# Designing a minibinder against a dipeptide ABC transporter protein

The target is the ABC protein of a dipeptide ABC superfamily ATP binding cassette transporter.

Target sequence: MLEIKNISFNYLKGMPILKDISLNIKAGEIVGIFGSSGCGKSTLAKIMAGILKPSKGTILVDGKELEEEGYCSVQLIYQHPEKATNPKWKMDKILNEGWIVDNETMQKMGIQSYWLTRWPQELSGGELQRFCITRALGPKTKYLIADEITTMLDALTQVKIWKNLITTAKEKNIGMIVVTHNKFLADRICDRIISLENLNSMDC

Starting binder sequence: DELEEAKKKVEKAFERLWKFFRKYGYGYQKMYLLYELGQKIIKEVKSVEEAEELLEMFIKEMKRVYRRAKR

Backbone model:
Amino acid sequence: MLEIKNISFNYLKGMPILKDISLNIKAGEIVGIFGSSGCGKSTLAKIMAGILKPSKGTILVDGKELEEEGYCSVQLIYQHPEKATNPKWKMDKILNEGWIVDNETMQKMGIQSYWLTRWPQELSGGELQRFCITRALGPKTKYLIADEITTMLDALTQVKIWKNLITTAKEKNIGMIVVTHNKFLADRICDRIISLENLNSMDC
Amino acid sequence: DELEEAKKKVEKAFERLWKFFRKYGYGYQKMYLLYELGQKIIKEVKSVEEAEELLEMFIKEMKRVYRRAKR
């Protein structure tokens, strides 16, 4: 279980963003998070993935705090894969950045072997996003945050990526947090949908 | 004025930090996310003191992410 317990966050004393957020995600569960622009979705995603430390509260993964070093059990996939991949590395190095990816996982995620010798700029956004997803599917991954990961892609590519991701995540019993504004997508893939604005105790 | 100049100095500092950390390759996505966030938040800062505090906070977080990714 991923447990977010009474999380508050401010960048500065005069700039509160999150107040007293609590929610739980079960292993293998897919939860959609909705909210207006600026309601703190991206900040919460970064806190859950250990990129930002909360000002107050605790995050637990199966009763343990987030890893301080090594592979994080909560992985975040960014919306823009071209900004999430080192342009000075070939795709084989990018793929294996967090864990050594096996051929079965590459096949499930639709990664072609001949892409491994290419540079990031030689791949389409959808091809590159497949690498960004796959590098985050390590054996220690328990939860995955998908932050608008197909918003910039064409409809056919979106369907293929989500099908491959959901199938692979279910086999690995990985819970997912889907941050999206696309209600049609969320209704099709999420087990439940929450509004961050309803959980956030911020007085405006 | 003084606030706008401070914001520009912090924006430039974020760019230099990003260029420094991306040079080593480790933690690339997380470093970019912190850089992008810093560039967004600095626009909403209301004082020179807040601009300086924001920079210090992001330097601390970028160093933490760098150490974690380097393992």
């Amino acid at each position: 279980m991923l447990e977010i317990k009474n999380i508050s966050f401010n960048y500065l004393k005069g700039m509160p963003i999150l107040k007293d957020i609590s929610l739980n995600i079960k292993a293998g569960e897919i939860v959609g998070i909705f909210g207006s622009s600026g309601c703190g979705k991206s900040t919460l995603a970064k806190i859950m993935a250990g990129i930002l430390k909360p000002s107050k509260g605790t995050i637990l993964v199966d009763g343990k705090e987030l890893e301080e070093e090594g592979y994080c059990s909560v992985q975040l996939i960014y919306q823009h894969p071209e900004k999430a991949t080192n342009p000075k590395w070939k795709m084989d190095k990018i793929l294996n950045e967090g864990w050594i990816v096996d051929n079965e996982t590459m096949q499930k995620m639709g990664i072609q072997s001949y892409w491994l010798t290419r540079w990031p700029q030689e791949l389409s956004g959808g091809e590159l996003q497949r690498f960004c997803i796959t590098r985050a599917l390590g054996p220690k991954t328990k939860y995955l945050i998908a932050d608008e990961i197909t918003t910039m892609l064409d409809a056919l590519t979106q369907v293929k990526i989500w099908k491959n991701l959901i199938t692979t995540a279910k086999e690995k019993n990985i819970g997912m947090i889907v941050v999206t504004h696309n209600k049609f997508l969320a209704d099709r893939i999420c087990d439940r949908i929450i509004s961050l604005e309803n959980l956030n105790s911020m007085d405006c | 004025d003084e606030l706008e100049e401070a914001k520009k100095k912090v924006e430039k500092a974020f760019e230099r930090l990003w260029k420094f950390f991306r040079k080593y390759g480790y933690g690339y996505q997380k470093m970019y996310l912190l850089y992008e966030l810093g560039q967004k938040i600095i626009k909403e800062v209301k004082s020179v003191e807040e601009a300086e505090e924001l920079l210090e906070m992001f330097i601390k977080e970028m160093k933490r992410v760098y150490r974690r990714a380097k393992r």

All structures here are computed, and every effect on binding is judged from those models rather than measured.

## The helical face over target Tyr11 and Ile51

Design 1 makes the edits L37A and M57N in the starting binder, and the pair is predicted to be severely damaging. Binder Leu37, on helix 2, originally packs against target Tyr11 and Lys46, while Met57, on helix 3, rests on target Phe9. With one side chain shortened and the other made polar, the model cannot place the binder reliably. Lost hydrophobic packing is a plausible cause, though either edit or their combination could be responsible. The starting binder remains the current lead.

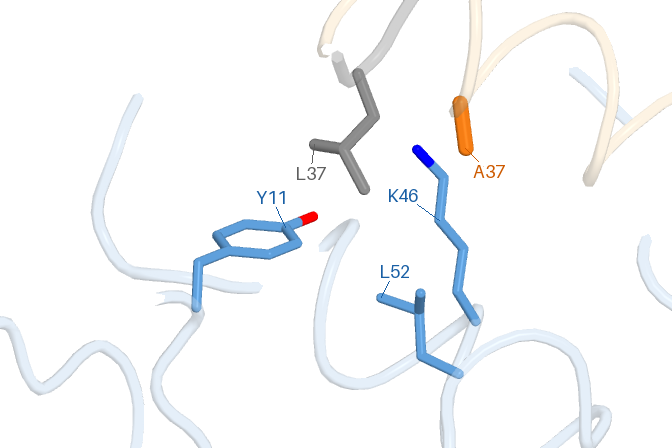
L37A beside target Tyr11, Lys46 and Leu52, with the old side chain in gray, the new one in orange and target residues in blue. Dashes in these pictures mark polar contacts in a single prediction; only those that persist from model to model count as bonds in the text.

Design 2 combines K30R and I41Q, which together are expected to help. On binder helix 2, Arg30 keeps the lysine's packing against target Ile51 and adds a hydrogen bond to the backbone of target Ala49. Arginine's broad guanidinium group is well suited to reaching backbone carbonyls. Gln41 still lies against target Tyr11 but gives up the isoleucine's contact with Met15. Elsewhere, binder Glu61 gains a hydrogen bond to the backbone of target Lys53. The share of each edit is unknown, and both pass into the new lead.

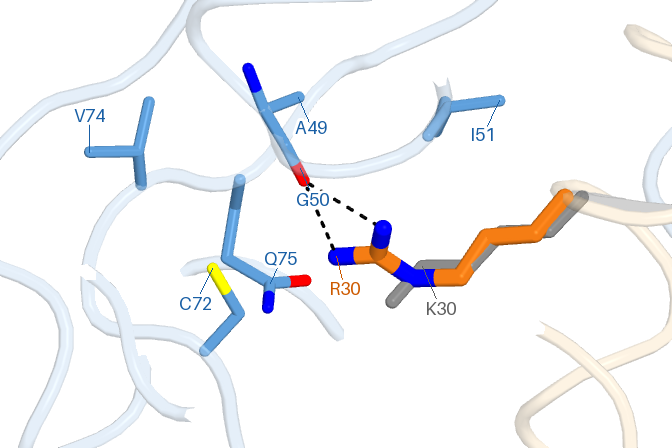
K30R near target Ala49, Gly50, Ile51, Cys72, Val74 and Gln75.

Design 3 carries L34Q alone and is far less likely to bind, by the model. Binder Leu34, on helix 2, covers target Ile51 and Leu52. Glutamine trades that packing for a hydrogen bond to the Ile51 backbone, and binder Met57 loses its contacts with target Phe9 and Tyr11. New backbone hydrogen bonds to target Glu97 do not make up the difference. The hydrophobic patch appears to need a closely fitting nonpolar partner, and Leu34 stays.

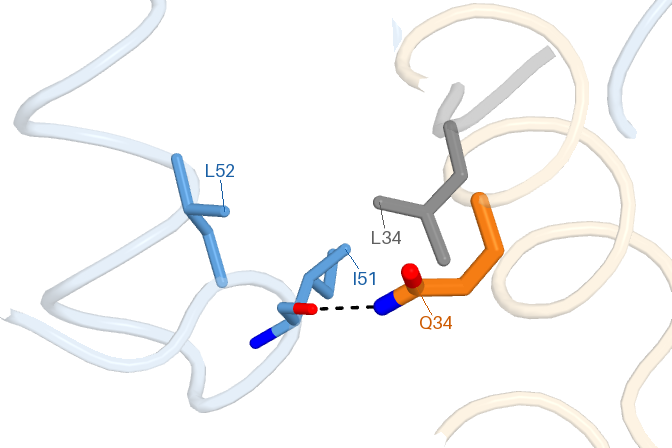
L34Q next to target Ile51 and Leu52.

Design 4 pairs L37A with E61H for a predicted gain. Ala37 only grazes target Tyr11, where leucine reached Tyr11, Lys46 and Leu52. On binder helix 3, His61 preserves the hydrogen bond to the target Lys53 backbone and also packs against Leu52 and Lys53, while binder Arg64 forms a salt bridge with target Glu68. The histidine ring may supply packing that the alanine surrenders. Since Ala37 is acceptable here, the loss in design 1 probably involves M57N, although the surrounding sequence differs. This design becomes the current lead.

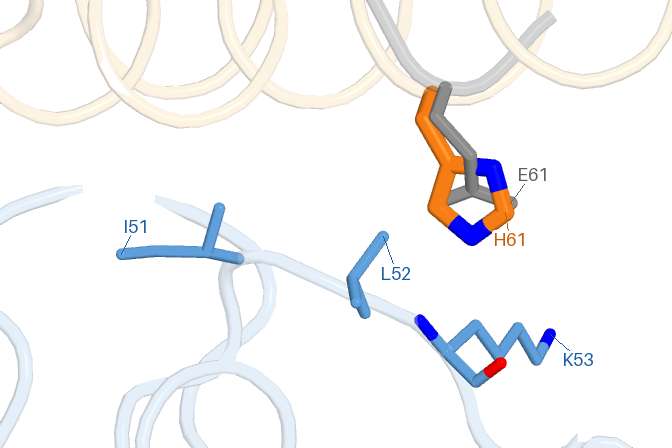
E61H alongside target Ile51, Leu52 and Lys53.

## Aromatic contacts and the start of helix 2

Design 5 introduces Y32F and F58A, which are predicted to diminish binding sharply. Binder Phe32 lacks the tyrosine's hydroxyl but packs on the same target residues, Tyr78 and Lys83. On helix 3, Ala58 no longer reaches target Tyr11 as phenylalanine does. Farther away, binder Tyr26 loses its hold on target Gln75 and Gly98. The missing bulk at position 58 is the likelier cause, though it is not tested alone. Neither edit is kept.

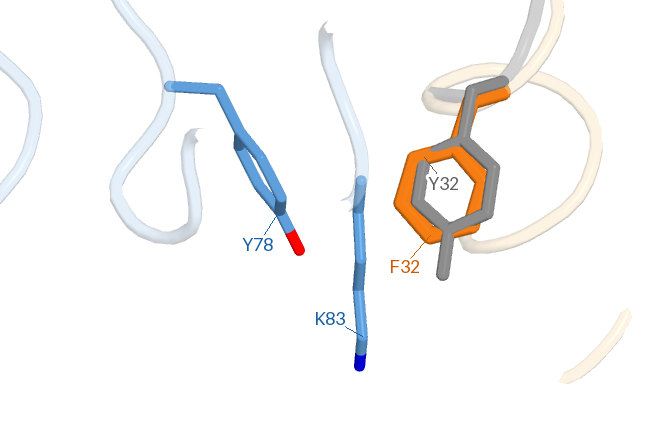
Y32F against target Tyr78 and Lys83.

Design 6, with R30I and E50R, is expected to hurt. Binder Ile30 still packs on target Ile51, but its hydrocarbon side chain cannot make the hydrogen bond to Ala49. On helix 3, Arg50 retains contact with target Leu12 and bonds to the Lys13 backbone, which binder Glu53 releases. That looks like an even exchange, so suspicion falls on the loss of Arg30. The current lead is unchanged.

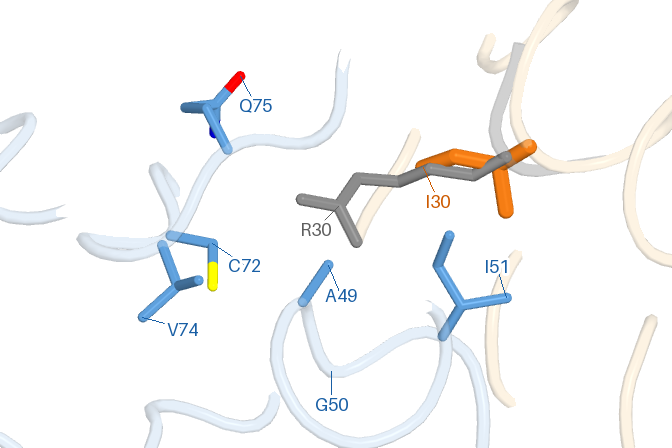
R30I near target Ala49, Gly50, Ile51, Cys72, Val74 and Gln75.

In design 7, M31G and L33H bring a large predicted loss. Binder position 31 has no consistent target contact before or after, but glycine tends to destabilize helices. His33 touches target Lys46, Ile51, Leu76 and Tyr78, where leucine packs on Tyr78, and binder Gln29 loses its hydrogen bond to the target Leu76 backbone. A weakened helix 2 or a polar ring in largely nonpolar surroundings could each outweigh the wider contact. Both edits are discarded.

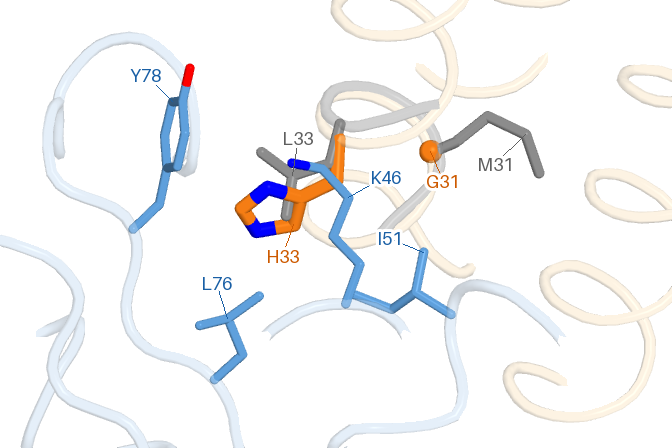
L33H and M31G, with target Lys46, Ile51, Leu76 and Tyr78.

## The binder's loops and neighboring helix positions

Design 8 adds V45Y and E53W and is predicted to be highly damaging. Binder Val45, in a loop, only brushes target Leu12, and tyrosine finds no lasting contact. Binder Glu53, on helix 3, packs on target Leu12 and bonds to the Lys13 backbone, whereas tryptophan lies against target Lys53 in a shifted pose. Binder Tyr26 and Gln29 also lose their hydrogen bonds to target Gln75 and Arg135, respectively. The bulky rings may not fit the original arrangement, and the lead stands.

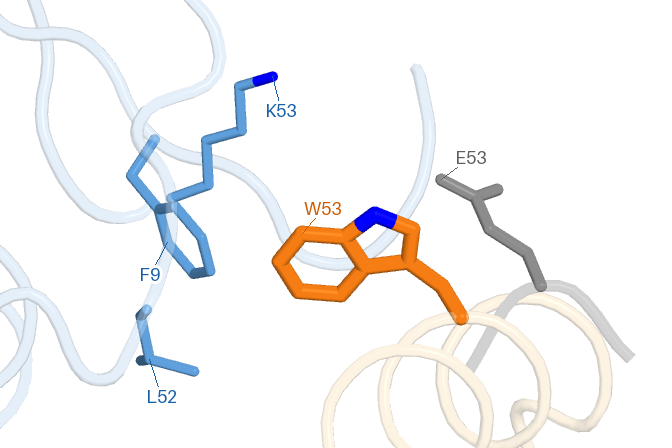
E53W with target Phe9, Leu52 and Lys53, the old binder overlaid on the new pose.

Design 9 tests Y26S with L34W, and the pair is expected to hurt considerably. In a binder loop, Tyr26 packs on target Tyr71 and Gly98 and hydrogen-bonds to Gln75 and the Cys72 backbone. Serine merely skims target Trp89. Trp34, despite its size, makes only glancing contact with target Ile51 and Leu52, and binder Phe58 comes away from target Tyr11. Together with design 3, this suggests that shape matters at position 34 as well as hydrophobicity, though Y26S may contribute. Neither edit carries forward.

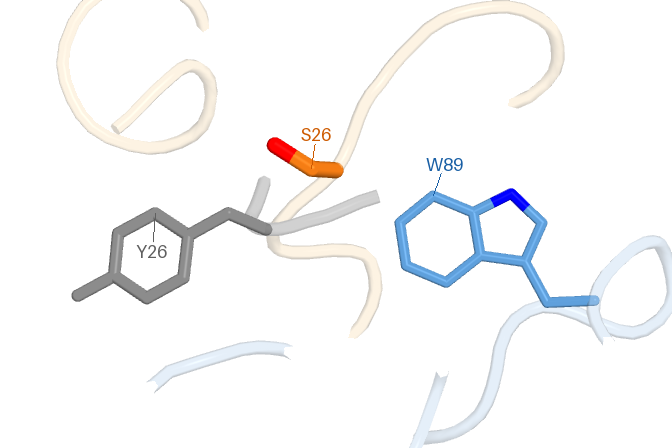
Y26S near target Trp89, the old binder overlaid on the new pose.

Design 10 makes the single edit F58I, which is predicted to be tolerated. Binder Ile58 packs on target Tyr11 just as phenylalanine does, and binder Ala37 and Leu54 also settle against that ring. An aromatic side chain therefore seems unnecessary, provided there is enough hydrophobic bulk to reach the target. With no advantage evident, the current lead keeps Phe58.

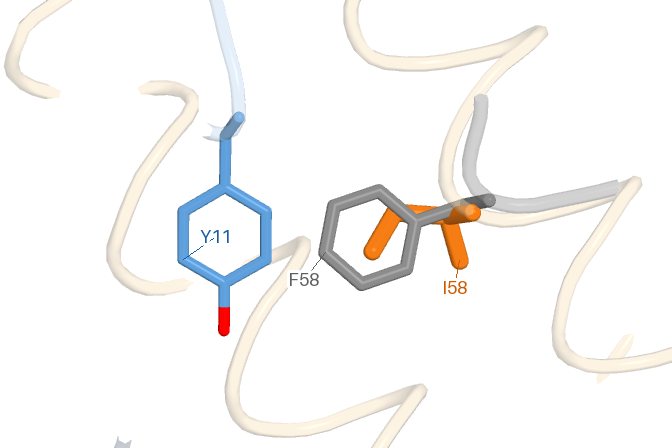
F58I against target Tyr11.

With E36R and Q41H, design 11 is less likely to bind, by the model. Binder Glu36, on helix 2, accepts a hydrogen bond from target Tyr78, while arginine makes no stable contact. His41 packs on target Tyr11 and reaches Met15 too, but binder Glu53 loses its contacts with target Leu12 and Lys13. These polar losses may outweigh the added packing, and both edits are dropped.

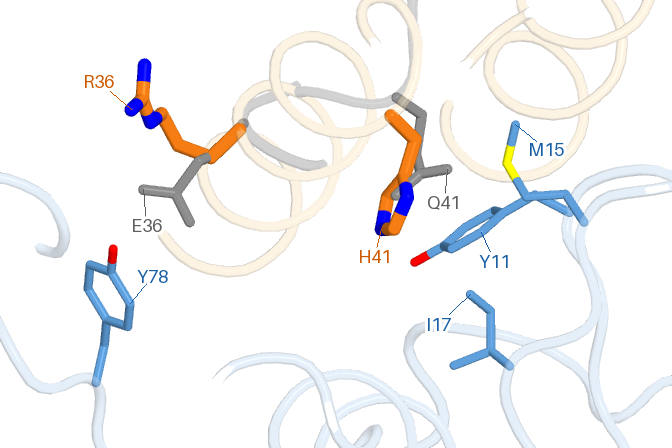
Q41H and E36R, with target Tyr11, Met15, Ile17 and Tyr78.

Design 12 combines Y26N and E53L, with essentially no predicted change. Binder Asn26 abandons the tyrosine's contacts and sits loosely by target Trp89. Leu53 gives up the hydrogen bond to target Lys13 and scarcely meets Leu12. The contacts do not explain why this costs so little, but the result suggests that Tyr26 is dispensable and points toward L34W as the main problem in design 9. The lead stays as it is.

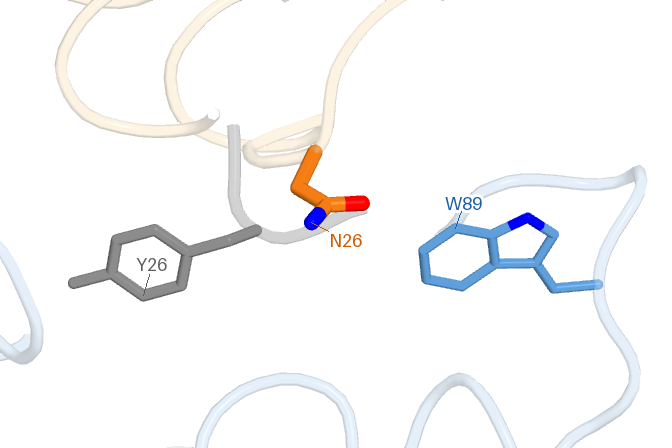
Y26N near target Trp89, the old binder overlaid on the new pose.

## The rim of the interface

Design 13 carries V65E, an edit predicted to boost binding. Near the end of binder helix 3, Val65 lightly touches target Ile51, and glutamate is similarly peripheral beside Gly50 and Ile51. The changes lie elsewhere. Binder Arg30 gains a hydrogen bond to the target Gly50 backbone as binder Arg64 loses one and sits close to the like charge of target Lys53. Binder Gln29 exchanges its bond to target Arg135 for one to the Tyr78 backbone. Glutamate may favor the helix or offset nearby positive charge, but the contacts give no clear explanation. The edit joins the current lead.

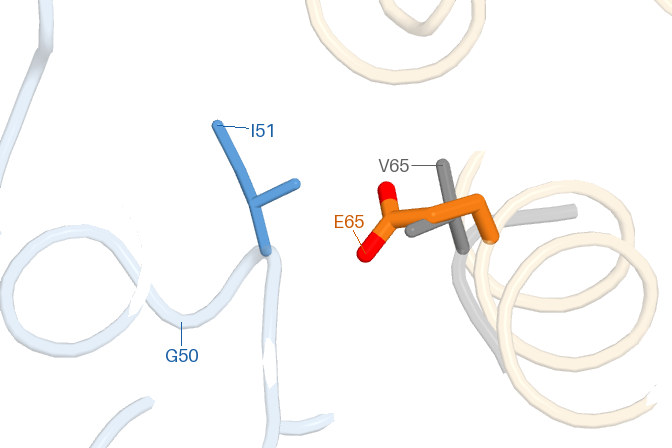
V65E beside target Gly50 and Ile51.

In design 14, G25N and E50F are expected to make little difference. Binder Asn25, in a loop, packs against target Trp89, which glycine only approaches. Phe50 rests on target Leu12, as glutamate and arginine do at that position. This edge site seems to accept varied side chains without rewarding extra hydrophobicity. Neither edit is adopted.

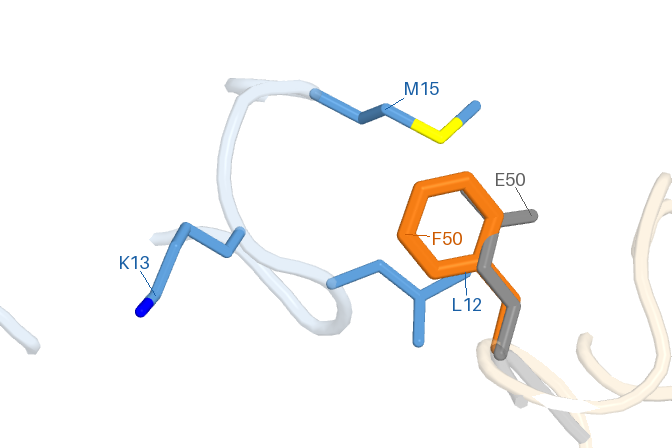
E50F near target Leu12, Lys13 and Met15.

Design 15 makes the edit Q29S, and its predicted effect is neutral. Binder Gln29, early in helix 2, bonds to the backbones of target Leu76 and Tyr78 and packs on Tyr78 and Ala84. Serine retains only the Ala84 contact. The hydrogen bonds may do little more than repay the cost of removing water from the glutamine's amide. The current lead keeps Gln29.

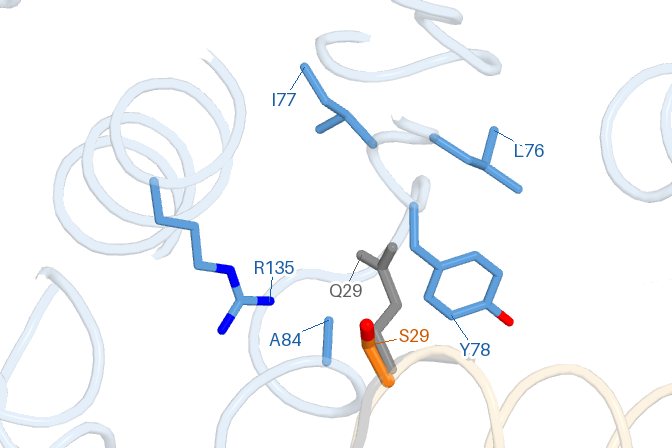
Q29S with target Leu76, Ile77, Tyr78, Ala84 and Arg135.

## What this target wants from a binder

The best design overall is design 13, which carries K30R, L37A, I41Q, E61H and V65E. Its interface is modelled with confidence, and it is far more likely to bind than the starting design, by the model.

Final binder sequence: DELEEAKKKVEKAFERLWKFFRKYGYGYQRMYLLYEAGQKQIKEVKSVEEAEELLEMFIKHMKREYRRAKR

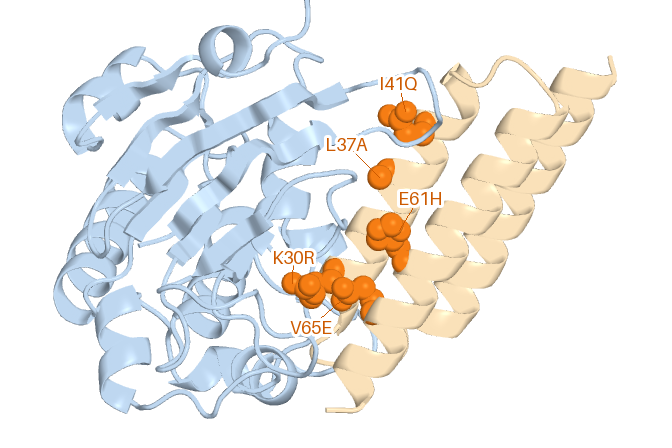
The final complex, with the target in pale blue, the binder in pale orange and side chains that differ from the start as orange spheres.

The predictions favor well-fitted hydrophobic side chains over the target's nonpolar patches. The clearest case is binder Leu34 on target Ile51 and Leu52. Target Tyr11 is covered by binder Leu54, Met57 and either phenylalanine or isoleucine at position 58. Binder Tyr32 and Leu33 pack on target Tyr78, and Tyr28, which is never varied, lies along target Ala84 to Pro87.

Around this packing, the models favor binder Arg30 and His61, which each combine packing with hydrogen bonds to the target backbone, and Glu36 facing target Tyr78. The evidence for these comes from paired edits, whereas the predicted benefit of Glu65 is seen on its own. Binder positions 26, 29, 37 and 50 appear more forgiving.

The predictions argue against a polar or oversized residue at binder position 34. Less directly, they disfavor small or polar replacements at 57 and 58, glycine at 31 together with histidine at 33, and large aromatic rings at 45 and 53 together.